Lecture notes: a nanobody against the ribosomal silencing factor RsfS

The target is RsfS from Bacillota, a protein that binds the large ribosomal subunit and hinders its joining with the small one. The binder is a nanobody, numbered sequentially along the chain rather than by an antibody scheme. No experiment stands behind these notes: the structures and the verdicts on binding are all computed.

Target sequence: MALSPKEIVDIAHQAADDKKAKDITVLDISHISIICDYFLICTGGSRTQVQSVAEHIEEKLEEAGVKPLRKEGFREGTWILLDYGDVVVHVFQEMERDFYNLERLWGDAQVVEISAKA
Starting nanobody sequence: QVQLVESGGGLVQAGDSLRVSCAGSGFTSRFMWMGWFRQAPGKEREFVASILYNGMAEYADSVRGRFTISRDNAESMMYLQMNSLKPEDTAVYYCAAALEFTINPHDPDKYDYWGQGTQVTVSS

Folding the sequences together gives this model.
């Protein structure tokens, strides 16, 4: 059974939180992008933590039957991209997140709050 | 359908400036990256510059400080201002666009759409 984009976001968000990622933010970009509904953006404090967060997200989604279509940046560990089609996960070190500032990339994107308990 | 058309190429002298433009049709305001690549006779196509939807730009080392990339999302335009031109800048300049977000905008394989190119010739 395929997961909805929201379910993918929810699993990825929890997985990032499990590994103590900071500033986990979900952007709804569906009104701008024709191929993607959500960005999930989070921050790790080091290359090792960034890699650990990304690996854990991948593991939890694979347990739910979902594999990424594309992965970028794992070896460098400064900005890792996991592409799940409708959802793209971004795991940054702080400097790279500040520089690219994806939250301000799409002025029309809406921040989606993930409820701690639903 | 998406189409990209370059213009503004020409023959100039070393040290001159030139501005090339890329006009898009279709949904060019939805491209995550737009970029310029160039190809000199007998050489492989090489990265020149790219610009993210929000205006953040990346440049090849050979043009950094001399070239400026910009985009106007509302008008579906991208520009390359080329200052202090050198004979080694002589090439066909190609406009390219990518739908998918990538951390590797230098890689031509990440770009989905390409223009037909405009010739820039810099004489000594």

The site poses a mixed chemical problem. Its centre is greasy and aromatic, with F39, W79, L81, L102, L105 and W106 close together and Y100 nearby. Around these sit charged residues: R70, E72 and D83. A binder must cover the greasy part with hydrophobic side chains while giving the charges suitable partners. In the starting model, F101 of the third binding loop (CDR3) covers much of the centre, I103 lies against W79 and L81, and E100 and K110 form salt bridges with the target's R70 and E72. CDR1 and CDR2 cover W106, L105 and Y100. Each candidate below is compared with the parent sequence, meaning the best design so far.

1. The first candidate carried two edits, N to R at position 54 and I to E at position 103. In CDR2, N54 had packed against the target's L105. In CDR3, I103 had packed on E72, W79 and L81, and its backbone had hydrogen-bonded to E72. The candidate was a far poorer predicted binder, and the parent sequence stayed in place. The model gave no binding pose it could trust, so new contacts cannot be read. A likely reason is that E103 brought a negative charge up to the target's own negative E72.

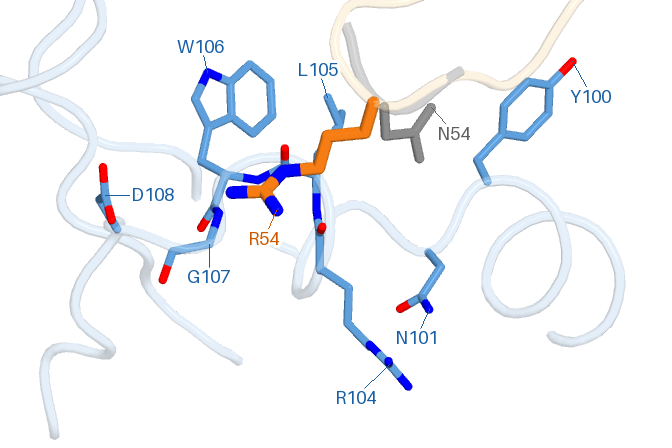
Close-up of N54R laid onto the earlier design's pose, with the old side chain in gray, the new one in orange and target residues, including Y100, L105 and W106, in blue. In every panel, a dashed line is a polar contact in that particular model; the discussion ignores those that don't recur across predictions.

2. Next came N to A at position 104 and K to G at position 110, both in CDR3. N104 had made only marginal contact with the target's E72, whereas K110 had formed a salt bridge with it. This was a poorer predicted binder, so neither edit was kept. The interface was again not placed with confidence. Glycine has no side chain to offer E72, and the lost charge pair probably mattered, though the two edits were not separated.

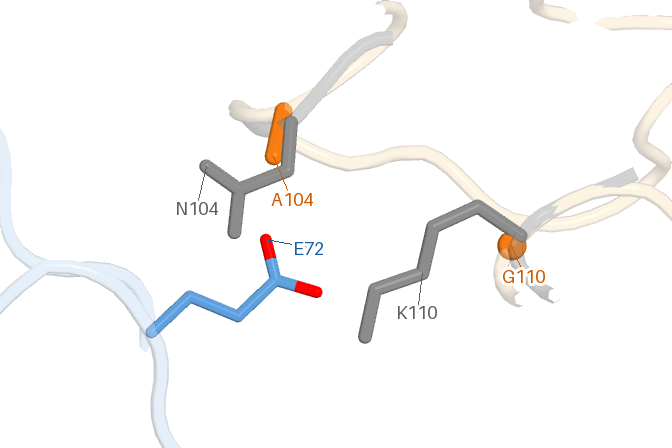
Close-up of K110G and N104A beside the target's E72.

3. Here the edits were Y to V at position 53 and T to Y at position 102. Y53, in CDR2, had packed on the target's W106, and T102, in CDR3, had hydrogen-bonded to E72. The prediction was far poorer, and the parent sequence was unchanged. No reliable pose emerged. Tyrosine keeps a hydroxyl but is much larger than threonine, so it may not have fitted at position 102.

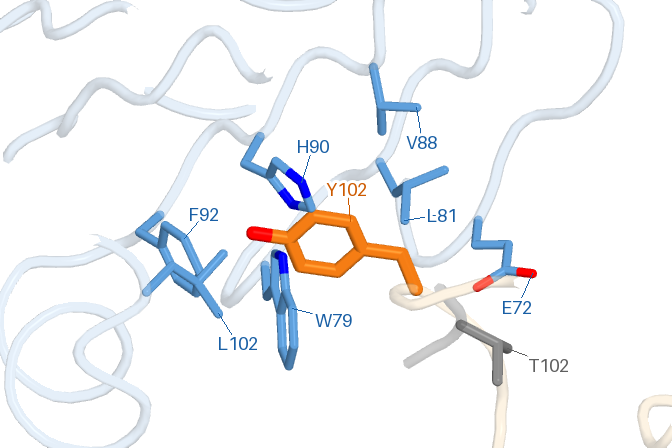
Close-up of T102Y laid onto the earlier design's pose, near the target's E72, W79 and L81.

4. This candidate combined Y to F at position 53 with F to M at position 101. Y53 had covered W106. F101 had packed on F39, W79, L81, H90, L102 and W106, with its backbone hydrogen-bonded to R70. Again a far poorer predicted binder resulted, and both edits were dropped. The model could not place the complex reliably. Both new residues are hydrophobic, so simple chemistry does not explain so large a drop.

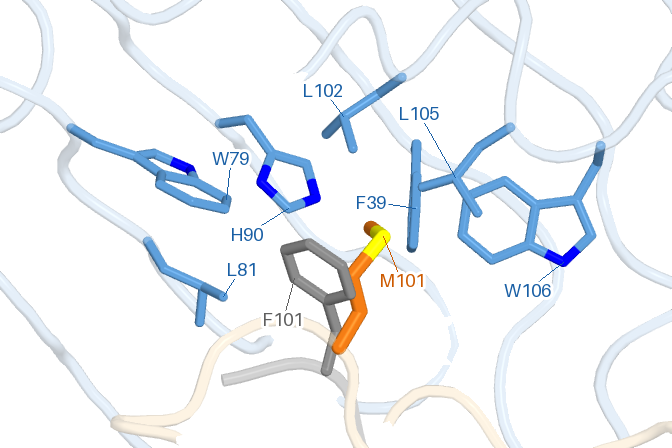
Close-up of F101M laid onto the earlier design's pose, among the target's F39, W79, L81, H90 and L102.

5. Position 52 went from L to V and position 101 from F to L. L52, in CDR2, had no steady contact with the target, while F101 filled the central role just described. Far poorer was the verdict, and the parent sequence stood. With no dependable pose, the contacts offer no explanation, and the result cannot be assigned to either edit.

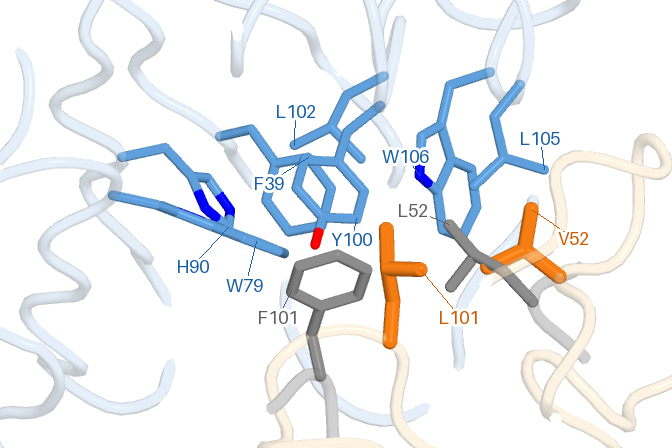
Close-up of F101L and L52V, with the target's F39, W79, H90, L105 and W106.

6. Three edits came together: L to F at position 52, M to L at position 56 and E to D at position 100. L52 had no steady contact, M56 had packed on the target's Y100, and E100 had touched I35 and paired with R70 while lying close to the like-charged D83. The set made a far poorer predicted binder and was not adopted. Its pose was not trustworthy. Aspartate keeps the negative charge on a shorter side chain, so it may have reached R70 less well.

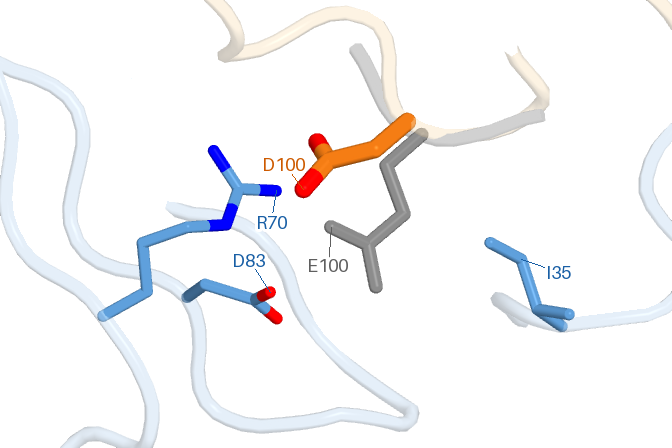
Close-up of E100D laid onto the earlier design's pose, with the target's I35, R70 and D83.

7. In CDR2, the edits were L to W at position 52 and N to Q at position 54. L52 lacked a steady partner, and N54 had packed on the target's L105. The pair gave a poorer predicted binder, leaving the parent sequence as it was. The new interface was too uncertain to interpret. Tryptophan is much bulkier than leucine and may have been hard to accommodate.

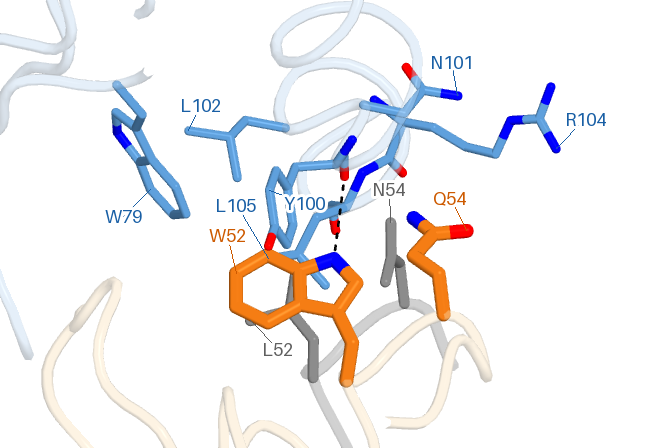
Close-up of N54Q and L52W, near the target's W79, Y100, L102 and L105.

8. The edits were T to S at position 28 and E to R at position 100. T28, in CDR1, had no steady contact; E100 had paired with R70 but sat near D83. This candidate was a better predicted binder and became the parent sequence, carrying both edits. S28 still touched nothing steadily, while R100 kept its packing on I35 and formed a salt bridge with D83. Replacing a like charge near D83 with an opposite one probably helped, although the two edits were not tested apart.

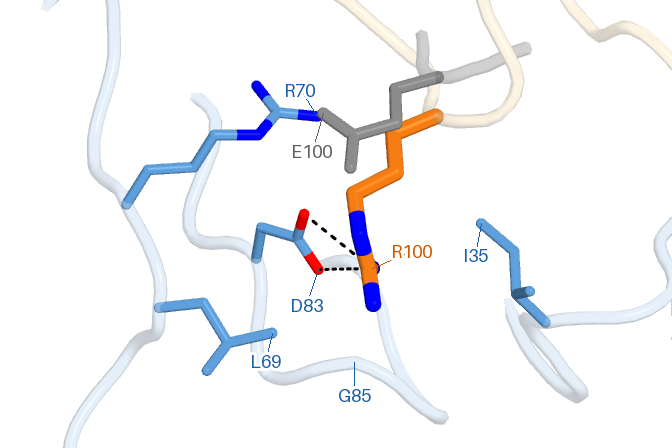
Close-up of E100R, with the target's I35, R70 and D83.

9. Two CDR2 edits followed: Y to L at position 53 and E to K at position 58. In the new parent sequence, Y53 packed on the target's I32 and W106, and E58 only grazed Y100. The candidate scarcely differed as a predicted binder, and the parent sequence was retained. L53 kept the same packing partners, and K58 hydrogen-bonded to Y100. Leucine's hydrophobic surface may have been an adequate substitute for the tyrosine ring here.

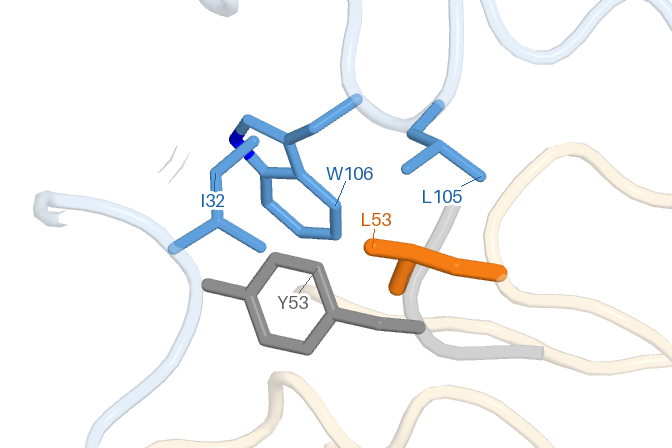
Close-up of Y53L, near the target's I32, L105 and W106.

10. This time L became R at position 52 and R became Y at position 100. L52 had been packing on the target's W106, and R100 had packed on I35 and paired with D83. A poorer predicted binder was the result, and the edits went no further. R52 made only slight contact with Y100 and L105. Y100 of the binder packed on I35 and R70, and M56 no longer packed on the target's Y100. Tyrosine cannot replace arginine's charge pair with D83, which may be part of the cost.

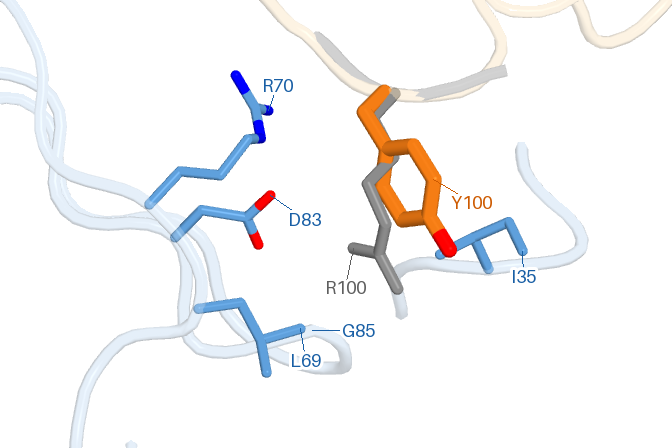
Close-up of R100Y, with the target's I35, R70 and D83.

11. Three positions changed: M to L at 32, M to A at 56 and F to L at 101. M32, in CDR1, had packed on W106, M56 on the target's Y100, and F101 on the central cluster. The result was a better predicted binder, and all three edits entered the parent sequence. L32 now packed on L105 as well as W106, and A56 still met Y100. L101 kept F39, W79, H90, L102 and its backbone bond to R70, but lost L81 and W106. W33 gained Y100, while L52 and Y53 gained L105. Smaller side chains may have let their neighbours pack more closely, but no single edit can be credited.

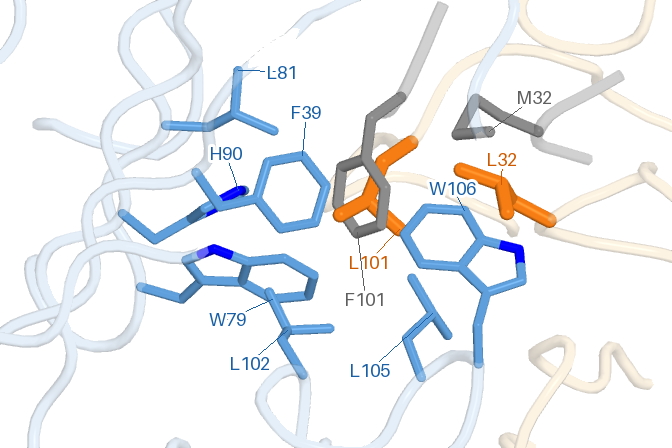
Close-up of F101L and M32L, among the target's F39, W79, L102, L105 and W106.

12. In CDR3, I became P at position 103 and D became E at position 109. I103 had packed on E72, G73, W79 and L81, with a backbone hydrogen bond to E72; D109 had no steady contact. This was a better predicted binder, and both edits were carried forward. P103 lost the backbone bond but still packed on E72, W79 and L81, and E109 remained without a steady partner. L101 exchanged W79 for L105. Proline's rigidity may have helped hold the loop in a suitable shape.

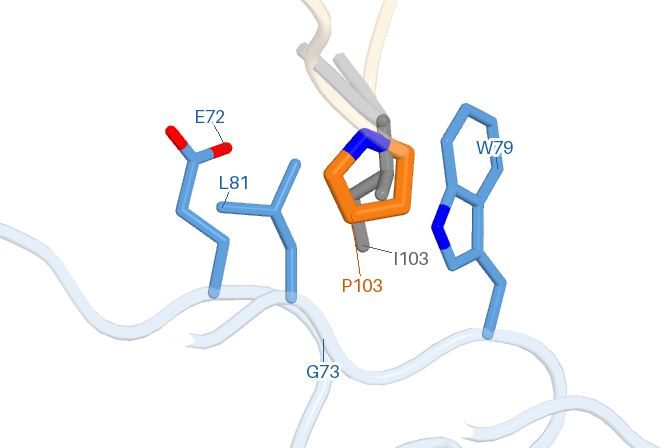
Close-up of I103P, with the target's E72, G73, W79 and L81.

13. The edits were W to F at position 33, N to T at position 54 and E to L at position 58. W33 had packed on W79 and Y100; N54's side chain had hydrogen-bonded to the backbone of Y100 and N101 and packed on L105; E58 had hydrogen-bonded to Y100. Together they made a poorer predicted binder, and the parent sequence remained. F33 lost steady contact, T54 kept only the bond to Y100's backbone and packed on L102, and L58 moved to F99. The loss of polar bonds around Y100 is a plausible cause.

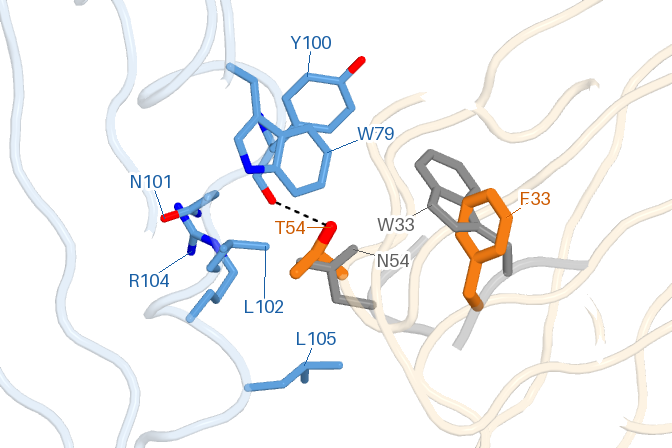
Close-up of N54T and W33F, near the target's W79, Y100, N101 and L105.

14. T became I at position 102 and P became H at position 103. T102 had hydrogen-bonded to E72, while P103 had packed on E72, W79 and L81. The candidate proved a far poorer predicted binder and was set aside. I102 hardly met W79. H103 hydrogen-bonded to E72 and to W79's backbone, and packed on E72, G73 and W79. Isoleucine's side chain cannot replace threonine's hydrogen bond, which may have outweighed what histidine gained.

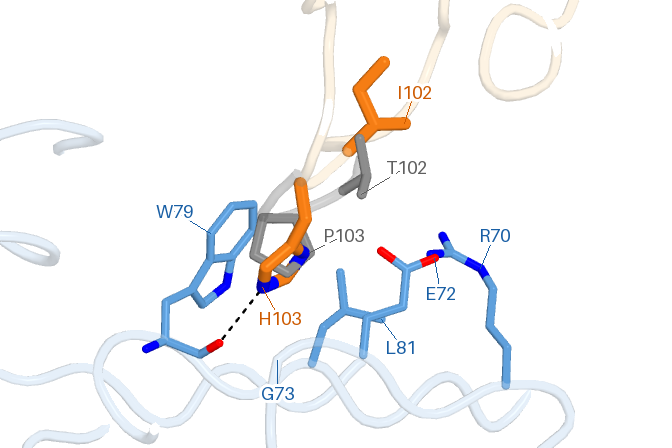
Close-up of P103H and T102I, with the target's E72, G73, W79 and L81.

15. Three neighbouring CDR2 edits were combined: N to F at position 54, A to N at position 56 and A to L at position 57. N54 had bonded to the backbone of Y100 and N101, A56 had packed on F99, and A57 had little contact. The outcome was a far poorer predicted binder, with no change to the parent sequence. F54 kept L105 but made no hydrogen bonds. N56 bonded to R104 and to F99's backbone, while L57 still had little contact. L32 and L52 lost L105, and Y53 lost W106. Phenylalanine's nonpolar side chain could not replace asparagine's bonds, a likely part of the loss.

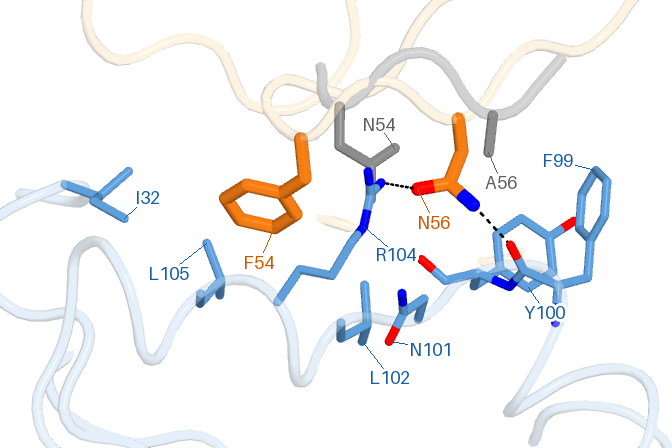
Close-up of N54F and A56N, near the target's F99, Y100, N101, R104 and L105.

16. This candidate took S to I at position 29, E to I at position 58 and P to Y at position 103. S29 had only brushed W106, E58 had hydrogen-bonded to and packed on the target's Y100, and P103 had packed on E72, W79 and L81. It was a far poorer predicted binder, so the parent sequence held. The model reached no convincing pose. Isoleucine cannot make E58's side-chain hydrogen bond, which may have contributed.

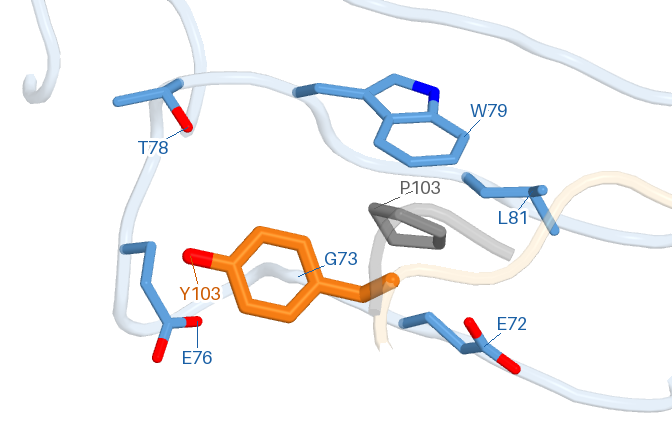
Close-up of P103Y, with the target's E72, G73, W79 and L81.

17. N became Y at position 54, R became Y at position 100 and P became V at position 103. N54 had held the backbone of Y100 and N101, R100 had packed on R70 despite their like charges, and P103 had covered W79 and L81. By prediction the candidate bound far more poorly, and none of its edits was kept. Y54 bonded to R104's backbone and packed on R104 and L105; the binder's Y100 packed on I35. V103 kept the proline's packing and added a backbone bond to E72. Since packing at 103 survived, the loss may owe something to the flexibility that returned with valine.

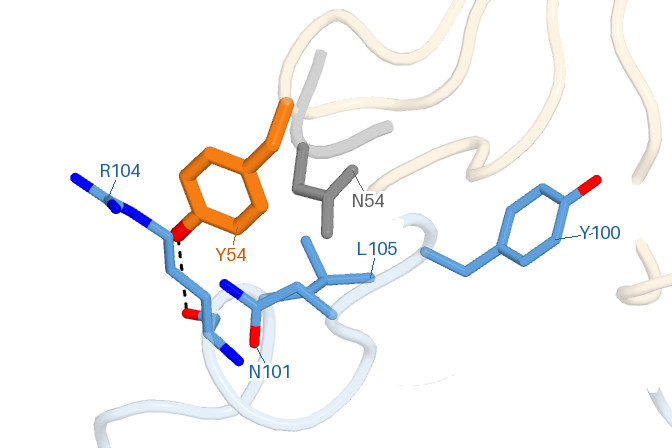
Close-up of N54Y, near the target's Y100, N101, R104 and L105.

18. The edits were L to F at position 101 and P to I at position 103, returning both positions to their starting residues. L101 had packed on F39, L102 and L105, with a backbone bond to R70; P103 had packed on E72, W79 and L81. The pair made a far poorer predicted binder, and the parent sequence was kept. F101 reached W79, L81 and H90 but lost L105, and I103 regained its backbone bond to E72. L32 lost W106, and R100 moved away from R70. The contacts at the edited positions look richer, so they do not explain the decline.

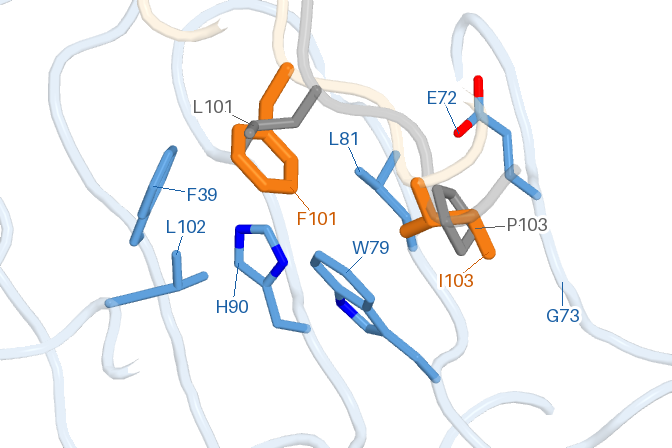
Close-up of L101F and P103I, with the target's F39, E72, W79, L81 and H90.

The best design overall was therefore the parent sequence set by candidate 12. It carries T28S, M32L, M56A, E100R, F101L, I103P and D109E, and is a far better predicted binder than the start.

Final nanobody sequence: QVQLVESGGGLVQAGDSLRVSCAGSGFSSRFLWMGWFRQAPGKEREFVASILYNGAAEYADSVRGRFTISRDNAESMMYLQMNSLKPEDTAVYYCAAALRLTPNPHDPEKYDYWGQGTQVTVSS

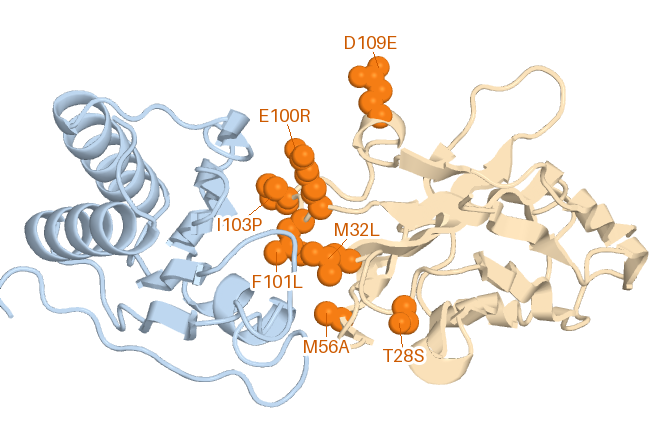
The whole final complex, with the target in pale blue, the binder in pale orange and the side chains that differ from the start shown as orange spheres.

What this target wants from a binder, as far as the predictions favor anything, is a compact hydrophobic core with well-placed polar contacts around it. At position 101, leucine was favored alongside L32 and A56, yet the same edit failed beside V52, so its value seems to depend on its neighbours. At 103, proline was favored; E, H, Y, V and I all came with poorer predictions, always in company with other edits. Packing on W79 and L81 is thus useful but not sufficient.

In CDR2, keep N54, whose side chain holds the backbone of Y100 and N101; every replacement tried came in a poorer set. Position 58 seems to want a side chain that can hydrogen-bond to Y100: lysine was tolerated, while leucine and isoleucine appeared in losing sets. Position 53 accepted leucine with little change. Small A56 and the broad aromatic W33 are also sensible to retain.

Near the charges, T102 and K110 suit E72, and the predictions favored arginine over glutamate at position 100, although R100 ends up beside R70 and its final role is less clear. Avoid negative charge facing E72, bulk at position 102, and judging a candidate by the richness of its contacts alone. Because the edits were tested in groups, these are preferences to test one at a time.